The target is an SMI1/KNR4 family protein from Alteromonadales, or possibly one domain of it. Its binding site is assembled from helices, strands and loops, and the starting design is a 65-residue minibinder that approaches it with two helices.

Target sequence: MSIIEEFESNGIECNLGANNWHVDHGTAAIYPPATDEMIEWACLEAKAEFPPALVSLLKSTNGCFFKKLTLFGIPVSLFEGKGLSRGQLQPQSITTANRAWRVNYKAPNEAVMVGSIQGWSENAGLFMLPSGLCVKINSSGISEPFQLTEKCRALAENA

Starting design: SDDDENREKIKELLSILEETLEIIINSIEVYVENGSNDPVILQFIPPIISQFFFYVKLLIDVINR

The two are predicted to dock like this:
């Protein structure tokens, strides 16, 4: 089940940056799917191997914002080296975030930073393991693994 | 060496800041074109700006080493 299907099955409307008067109450902002070329480029740029679950996520939506959750994607402007996407918001960059993290910290082997959650410390990140399970990593350590879709459902239920 | 490593980190962080700033500018331009009719844009902008300032903090930390 894709993350979009998970949102919709819980009554969450997904929007490509449309009018969101209901976003704070249950709408997710999504992006057009990433292409295979964009994903291949992102793996090289981030110097990381993306788990199959991350590839599948990016092909469903190239980044996402829902309540306090931000999932990173691949900005077209960085991939193409050119300006704005025509009339659409660009996601926060997964390649930039992983490069930035590694400046001062070490990620666990093969973990990829895939997002952030508002309320976590600045030095905390949402990481995806090769298994497709996610963990929170900060200066205090690494959380127990969890399913990303279960986290999305929990955020949907807790306004 | 530590000096060479720090210069490499600074170069990387400058590239990171430029990339993030480009995304912020794009988001603001989309907001200017669509603003009052698309409140979702307003919810995107603060998190991206917050990420930019976190990267500035990383740069300051490297400079202060």
């Amino acid at each position: 089940m894709s993350i979009i299907e998970e949102f919709e099955s819980n009554g969450i409307e997904c929007n490509l940056g449309a009018n969101n008067w209901h976003v704070d109450h249950g709408t997710a902002a999504i992006y057009p799917p990433a292409t295979d070329e964009m994903i291949e480029w992102a793996c090289l740029e981030a110097k990381a191997e993306f788990p199959p679950a991350l590839v599948s996520l990016l092909k469903s939506t190239n980044g996402c914002f829902f309540k306090k959750l931000t999932l990173f994607g691949i900005p077209v402007s960085l991939f193409e080296g050119k300006g704005l996407s025509r009339g659409q918001l660009q996601p926060q960059s997964i390649t930039t975030a992983n490069r930035a993290w590694r400046v001062n910290y070490k990620a666990p082997n093969e973990a990829v930073m895939v997002g952030s959650i508002q309320g976590w410390s600045e030095n905390a990140g949402l990481f995806m393991l090769p298994s497709g399970l996610c963990v929170k990593i900060n200066s205090s350590g690494i959380s127990e693994p969890f399913q990303l879709t279960e986290k999305c459902r929990a955020l949907a239920e807790n306004a | 060496s530590d000096d060479d490593e720090n210069r490499e980190k600074i170069k990387e962080l400058l590239s990171i800041l430029e990339e993030t700033l480009e995304i912020i500018i794009n988001s603001i331009e989309v907001y200017v074109e669509n603003g009052s009719n698309d409140p979702v844009i307003l919810q995107f902008i603060p998190p991206i700006i917050s990420q930019f300032f976190f990267y500035v903090k990383l740069l300051i930390d490297v400079i202060n080493r």

The binder's first helix runs past the target's V103, R99, T96, L78 and P75. Its second meets V23, F65, L89 and Q92, then reaches A100, N104 and E122. All structures and binding outcomes here are computational estimates, and none has been measured.

Each variant is built on the reference, the best design so far, and compared with it. Substitutions are always in the binder, and the partners they touch belong to the target.

## Variant 1

The substitutions are E to K at position 19, E to D at 29, P to L at 47 and R to H at 65. E19 forms a salt bridge with R99, hydrogen-bonds to T96 and touches L78, although it lies near the like-charged E45. The other three only graze the target.

Predicted binding comes out far weaker than for the reference. No reliable bound structure emerges, so the cause is uncertain, but lysine would turn the attraction to R99 into repulsion.

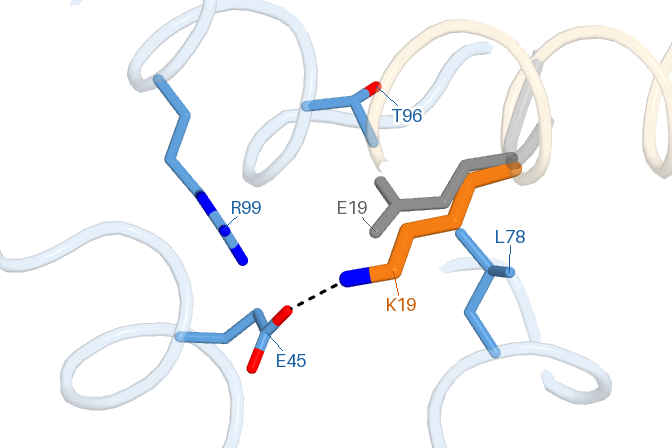
E to K at position 19 near target E45, L78, T96 and R99, with the old side chain gray, the new one orange and target residues blue. Only one of the repeated predictions is pictured each time, with dashes for its possible hydrogen bonds; the discussion ignores those that don't recur across predictions.

## Variant 2

This variant changes S to N at position 27, P to R at 47 and L to F at 58. S27 brushes L89, P47 brushes F65 and Q92, and L58 rests against A100, N104 and Y105.

The modelled association strengthens, and this becomes the reference. N27 lies against L89 and hydrogen-bonds to the Q90 backbone. R47 reaches F65 and hydrogen-bonds to T70, Q118 and the backbone of K67 and L69, while F58 keeps leucine's partners. Longer polar side chains probably help by reaching unused hydrogen-bonding groups, though the credit cannot be divided.

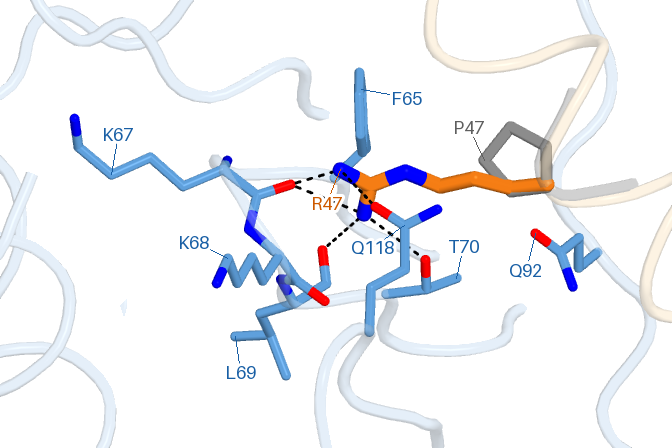
P to R at position 47, with target F65, K67, L69, T70 and Q118.

## Variant 3

Here E changes to H at position 22 and F to Q at 44. E22 skims L78 and K82, and F44 now sits against P91 and Q92.

The pair is predicted to enhance affinity and is carried forward. H22 only grazes L84, whereas Q44 contacts W21 and F65 and hydrogen-bonds to Y31 and the Q90 backbone. This pocket seems to suit an amide, which can satisfy polar groups among the aromatic rings.

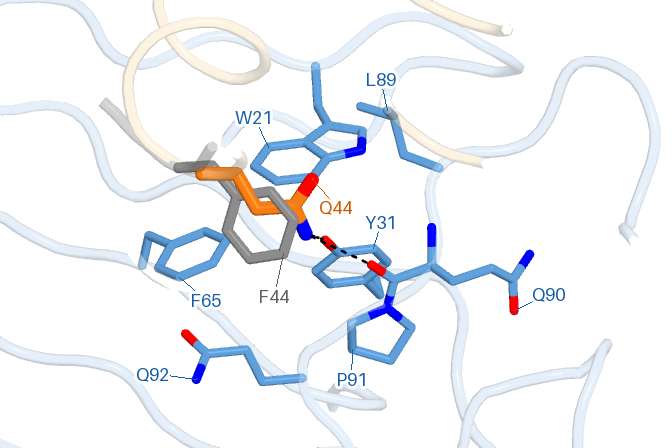
F to Q at position 44, with target W21, Y31, F65 and Q90.

## Variant 4

The substitutions are N to Q at position 27 and I to Y at 48. N27 touches L89 and bonds to the Q90 backbone, and I48 leans on Q92.

The variant is modelled as a severely compromised binder. Q27 bonds to the backbone of Q88 and Q90 but leaves L89, and Y48 bonds to that of Q90 and P91. Despite the added hydrogen bonds, neighboring binder residues lose contact with Q88 and W21, suggesting that the larger side chains disturb the fit.

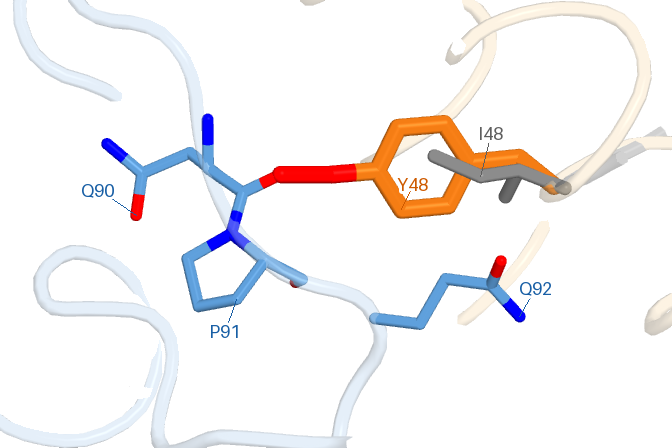
I to Y at position 48, with target Q90, P91 and Q92.

## Variant 5

L changes to I at position 13, where it touches V103, and N to L at 27, beside L89 and Q90.

The computed association deteriorates sharply. I13 still meets V103 and L27 still meets L89, but leucine cannot hydrogen-bond to Q90, and the binder's Q44 loses its bond there too. Taken with the previous variant, this suggests that position 27 needs both asparagine's length and its polarity.

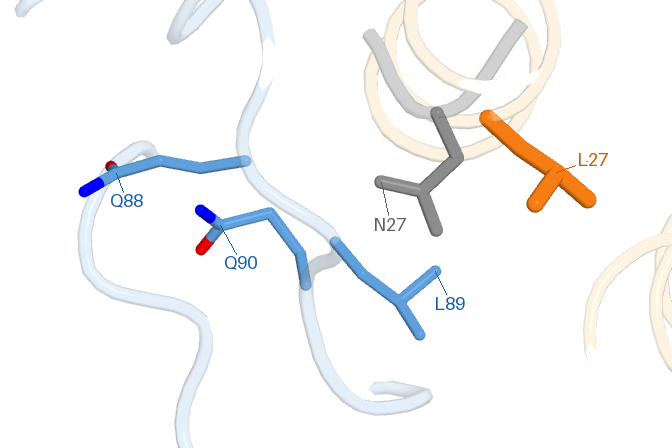
N to L at position 27, with target Q88, L89 and Q90.

## Variant 6

This variant combines I to L at position 23, Q to E at 43, Q to D at 51 and F to T at 54. I23 touches P75, and F54 touches E122 and N123. Q43 and Q51 make only glancing contacts, including F65 and Q92 respectively.

Per the model, the set probably boosts affinity, and it becomes the reference. L23 spans P75, L78 and Q90, E43 settles against F65, and D51 hydrogen-bonds to Q92. T54 has no lasting partner, so the closer fit elsewhere apparently outweighs the lost aromatic contact.

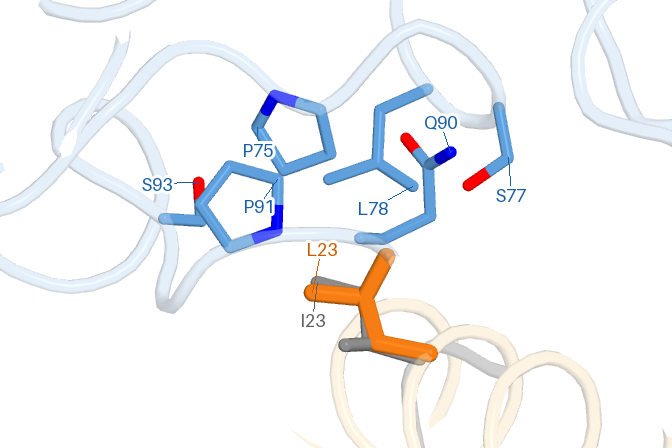
I to L at position 23, with target P75, L78 and Q90.

## Variant 7

I changes to V at position 16, against R99 and A100, and N to K at 37, a loop position with no regular partner.

Predicted binding comes out about equal, and the reference stays. V16 keeps both contacts and adds T96, while K37 remains unengaged. A slightly smaller hydrophobic residue appears sufficient at 16.

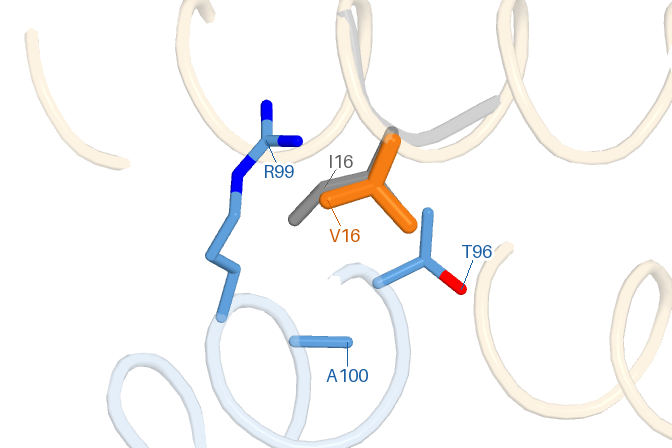
I to V at position 16, with target T96, R99 and A100.

## Variant 8

The substitutions are V to L at position 30 and D to N at 38. V30 rests on G87 and Q88, and D38 contacts W21 and bonds to its backbone.

The modelled association is essentially unaltered. L30 adds L89, while N38 gives up the W21 bond. Either both changes matter little or they offset each other.

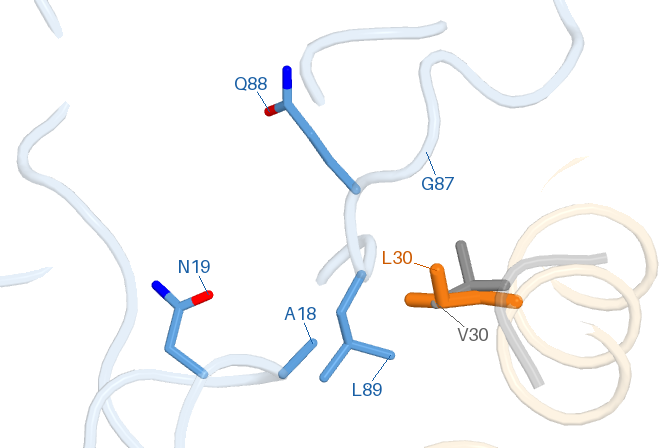
V to L at position 30, with target G87, Q88 and L89.

## Variant 9

Here E changes to L at position 19, D to E at 38 and Q to Y at 44. E19 pairs with R99, D38 bonds to W21, and Q44 now hydrogen-bonds to Y31 and Q92.

The set is predicted to reduce affinity. L19 touches L78 and T96, E38 touches W21, and Y44 touches A29, F65 and L89, but all those polar links are gone. Nonpolar contact seems an inadequate replacement for them.

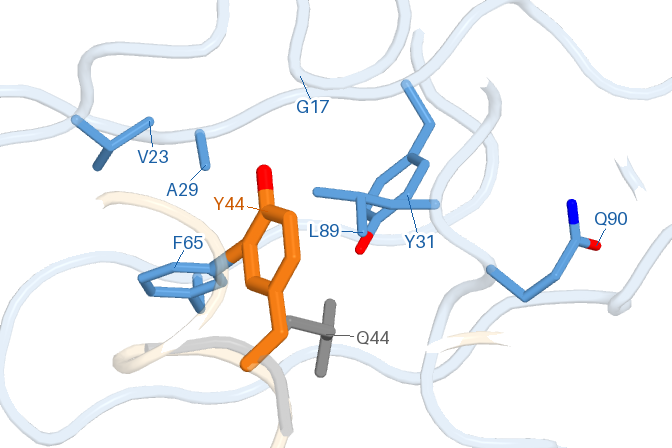
Q to Y at position 44, with target A29, Y31, F65 and L89.

## Variant 10

I changes to K at position 16, beside R99 and A100, and L to Y at 23, which fits among P75, L78 and Q90.

The variant is modelled as a far poorer binder, with no dependable bound structure. Lysine would put a positive charge next to R99, and tyrosine may be too bulky for leucine's space. Either could be responsible.

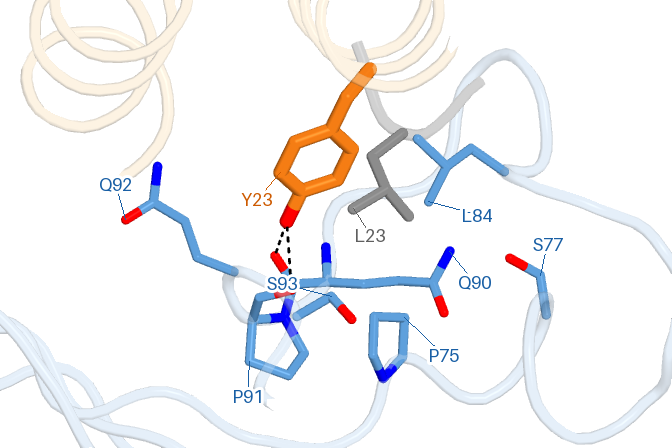
L to Y at position 23, with target P75, S77, L84 and Q90.

## Variant 11

This variant changes L to V at position 13, Q to R at 44, D to N at 51 and K to E at 57. L13 touches V103, Q44 bonds to Y31 and Q92, D51 bonds to Q92, and K57 forms a salt bridge with E122.

The computed association worsens greatly. V13 and N51 keep their partners, but R44 lies against W21, V23 and F65 without glutamine's hydrogen bonds, and E57 loses the salt bridge. A charge in the aromatic pocket and a charge reversal near E122 are both plausible causes.

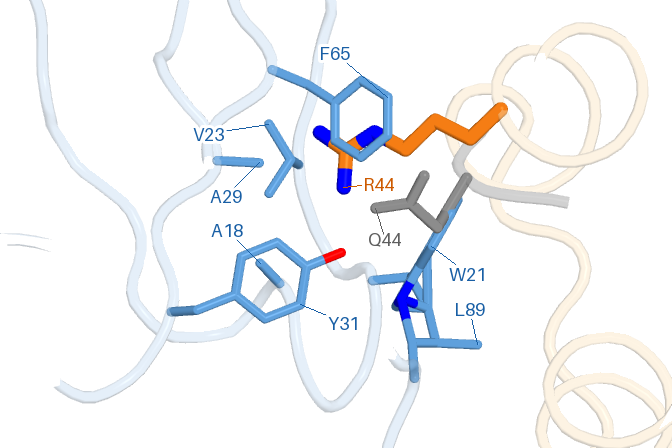
Q to R at position 44, with target W21, V23, Y31 and F65.

## Variant 12

The substitutions are K to Q at position 9, R to Y at 47, F to L at 58 and R to F at 65. K9 touches V103, R47 bonds to T70 and the K67 backbone, and F58 covers A100, W101 and N104. R65 is peripheral.

Per the model, affinity probably falls steeply. Y47 contacts F65 and Q118 without hydrogen bonds, L58 retains only N104, and residues 9 and 65 have no stable partners. The loss plausibly reflects the reversal of gains at both 47 and 58.

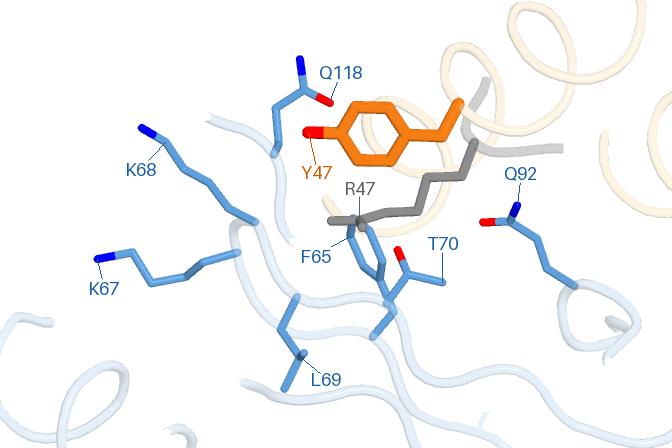
R to Y at position 47, with target F65, K67, T70 and Q118.

## Variant 13

S changes to E at position 15, N to I at 26 and D to N at 38. These residues hydrogen-bond to R99, the Q88 backbone and the W21 backbone, respectively.

Predicted binding comes out level with the reference. E15 forms a salt bridge with R99, I26 lies against S85 and Q90, and N38 again loses its bond. The hydrogen bonds at 26 and 38 therefore look dispensable.

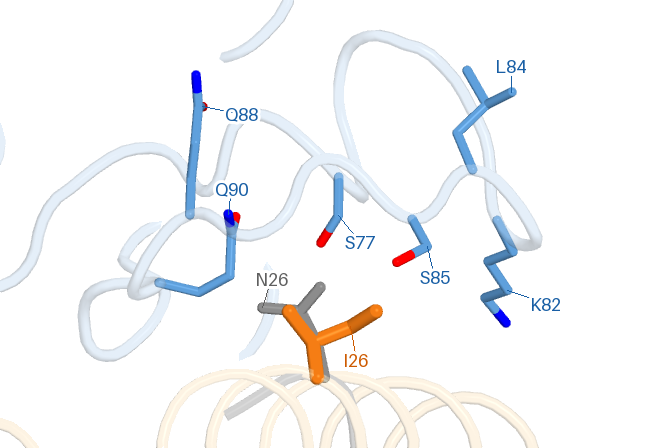
N to I at position 26, with target S85, Q88 and Q90.

## Variant 14

This variant combines E to D at position 12, D to E at 38, Y to N at 55 and R to I at 65. E12 pairs with R99, D38 bonds to W21, Y55 covers T96 and A100, and R65 skims V103 and N104.

The modelled association weakens greatly. D12 keeps a V103 contact but loses R99, and the other three make little or no contact. Since the bond at 38 has seemed expendable, the shortened side chains at 12 and 55 are likelier causes.

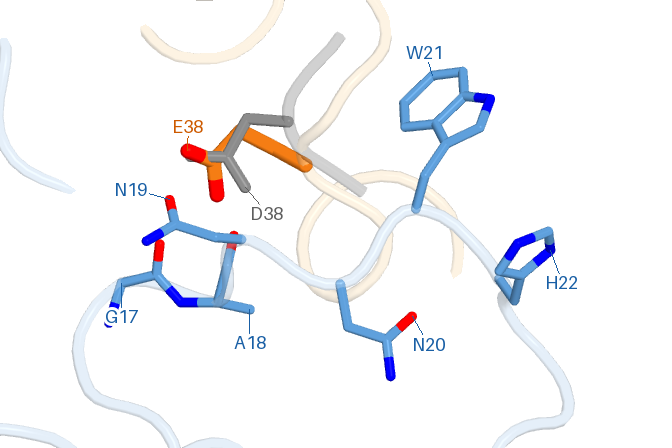
D to E at position 38, with target G17, N20 and W21.

## Variant 15

S changes to E at position 15 and I to V at 16. S15 hydrogen-bonds to R99, and I16 touches R99 and A100.

The pair is predicted to be affinity-neutral. E15 again forms its salt bridge and V16 again adds T96. Another acid may offer little because the binder's E12 and E19 already engage R99.

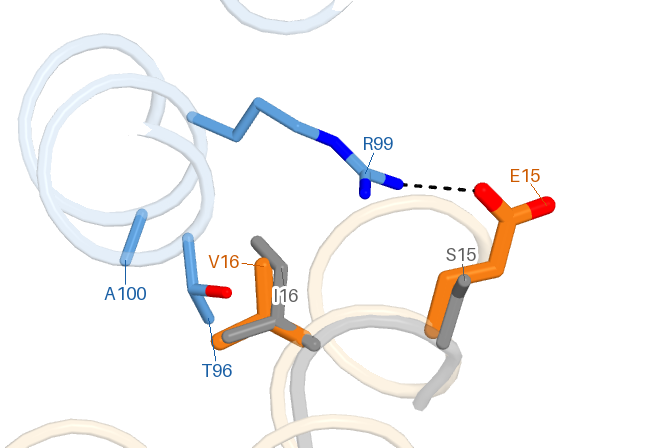
S to E at position 15 and I to V at 16, with target T96, R99 and A100.

## Variant 16

The substitutions are E to D at position 19, L to S at 23 and E to D at 43. E19 touches L78, T96 and R99, L23 touches P75, L78 and Q90, and E43 touches F65.

The variant is modelled as a much weaker binder. D19 keeps only the R99 salt bridge, S23 trades its partners for L84, and D43 stays on F65. The shorter residues probably leave the patch around L78 uncovered, so preserving charge alone appears insufficient.

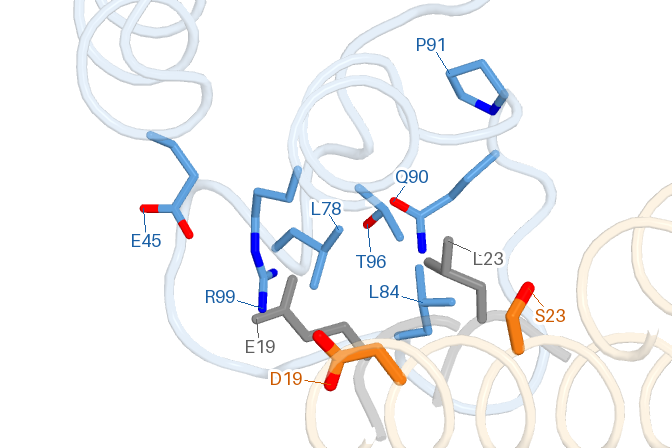
E to D at position 19 and L to S at 23, with target L78, L84, T96 and R99.

## Variant 17

Here E changes to I at position 29, Q to R at 44, R to M at 47 and D to S at 61. E29 pairs with K82, Q44 bonds to Y31 and Q92, R47 bonds to K67 and T70, and D61 grazes N104.

The computed association declines sharply. R44 still touches F65 and L89, and M47 touches T70, but neither hydrogen-bonds. I29 loses the salt bridge, and S61 remains marginal. Removing the central polar contacts at 44 and 47 is the likeliest explanation.

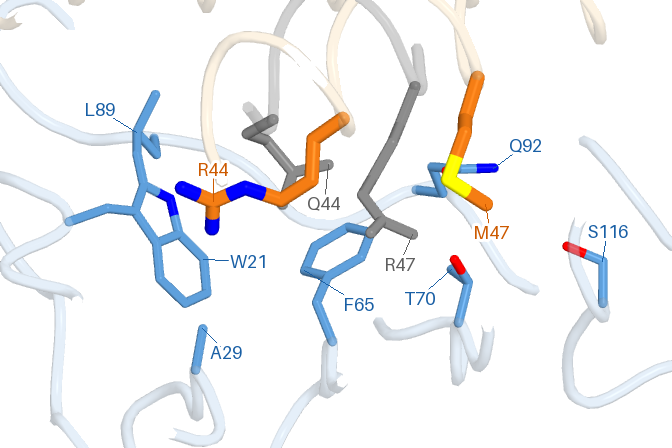
Q to R at position 44 and R to M at 47, with target F65, T70, L89 and Q92.

## Variant 18

This variant changes E to D at position 29, V to L at 30 and I to L at 48. E29 pairs with K82, V30 rests on G87 and Q88, and I48 leans on Q92.

Per the model, affinity probably stays about the same. D29 disengages, L30 adds L89, and L48 keeps Q92. The K82 salt bridge seems optional, and position 48 accepts another aliphatic residue of equal size.

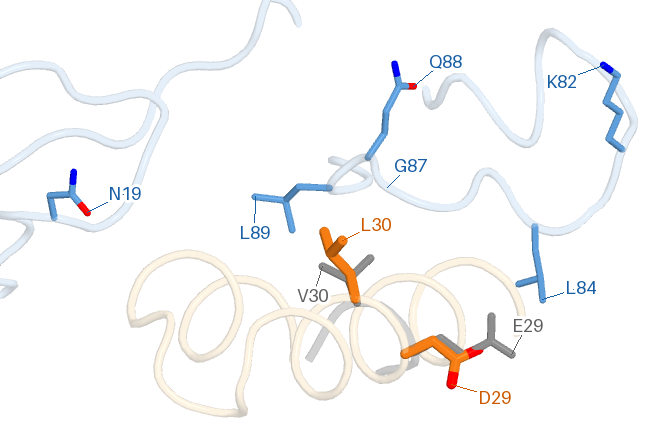
E to D at position 29 and V to L at 30, with target K82, G87, Q88 and L89.

## Variant 19

V changes to T at position 40 and E to Y at 43. V40 nestles among W21, H22, V23, A29 and F65, and E43 touches F65.

Predicted binding comes out far weaker. T40 bonds to the V23 backbone but loses valine's other partners, and Y43 only brushes H25 and F65. A hydroxyl may suit this largely nonpolar cavity poorly, though the tyrosine could also contribute.

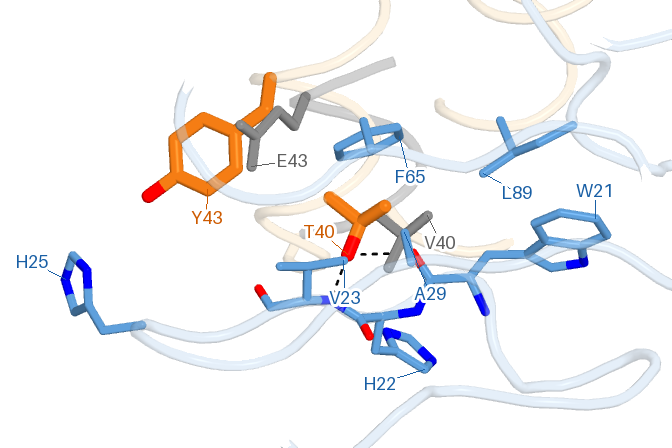
V to T at position 40 and E to Y at 43, with target W21, V23, H25, A29 and F65.

## What the target asks of a binder

The best design is variant 6, which also carries the substitutions of variants 2 and 3. It is predicted to bind far more strongly than the starting design, with a confidently modelled interface.

Final design: SDDDENREKIKELLSILEETLHLIINNIEVYVENGSNDPVILEQIPRIISDFFTYVKFLIDVINR

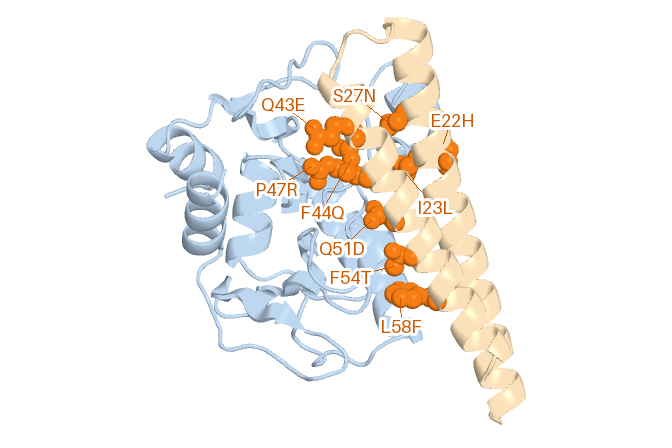
The final complex, with the target pale blue, the binder pale orange and side chains that differ from the start as orange spheres.

Because every variant combines substitutions, preferences at single positions are inferences. On the binder's first helix, the predictions favor glutamates at 12 and 19 to reach the target's R99, a small aliphatic residue at 16, leucine at 23 against P75 and L78, and asparagine at 27 for L89 and the Q90 backbone.

On the second helix, they favor valine in the cavity at 40, glutamine at 44 for Y31 and Q92, and arginine at 47 for T70 and the K67 backbone. They also favor aspartate at 51 near Q92, aromatic residues at 55 and 58 over A100, and lysine at 57 opposite E122. Binder positions 15, 26, 29, 30, 37 and 38 appear more tolerant.

The predictions argue against positive charge near R99, much smaller or larger residues at 23, a bulky ring at 48, and replacements that give up the hydrogen bonds at 27, 44 and 47.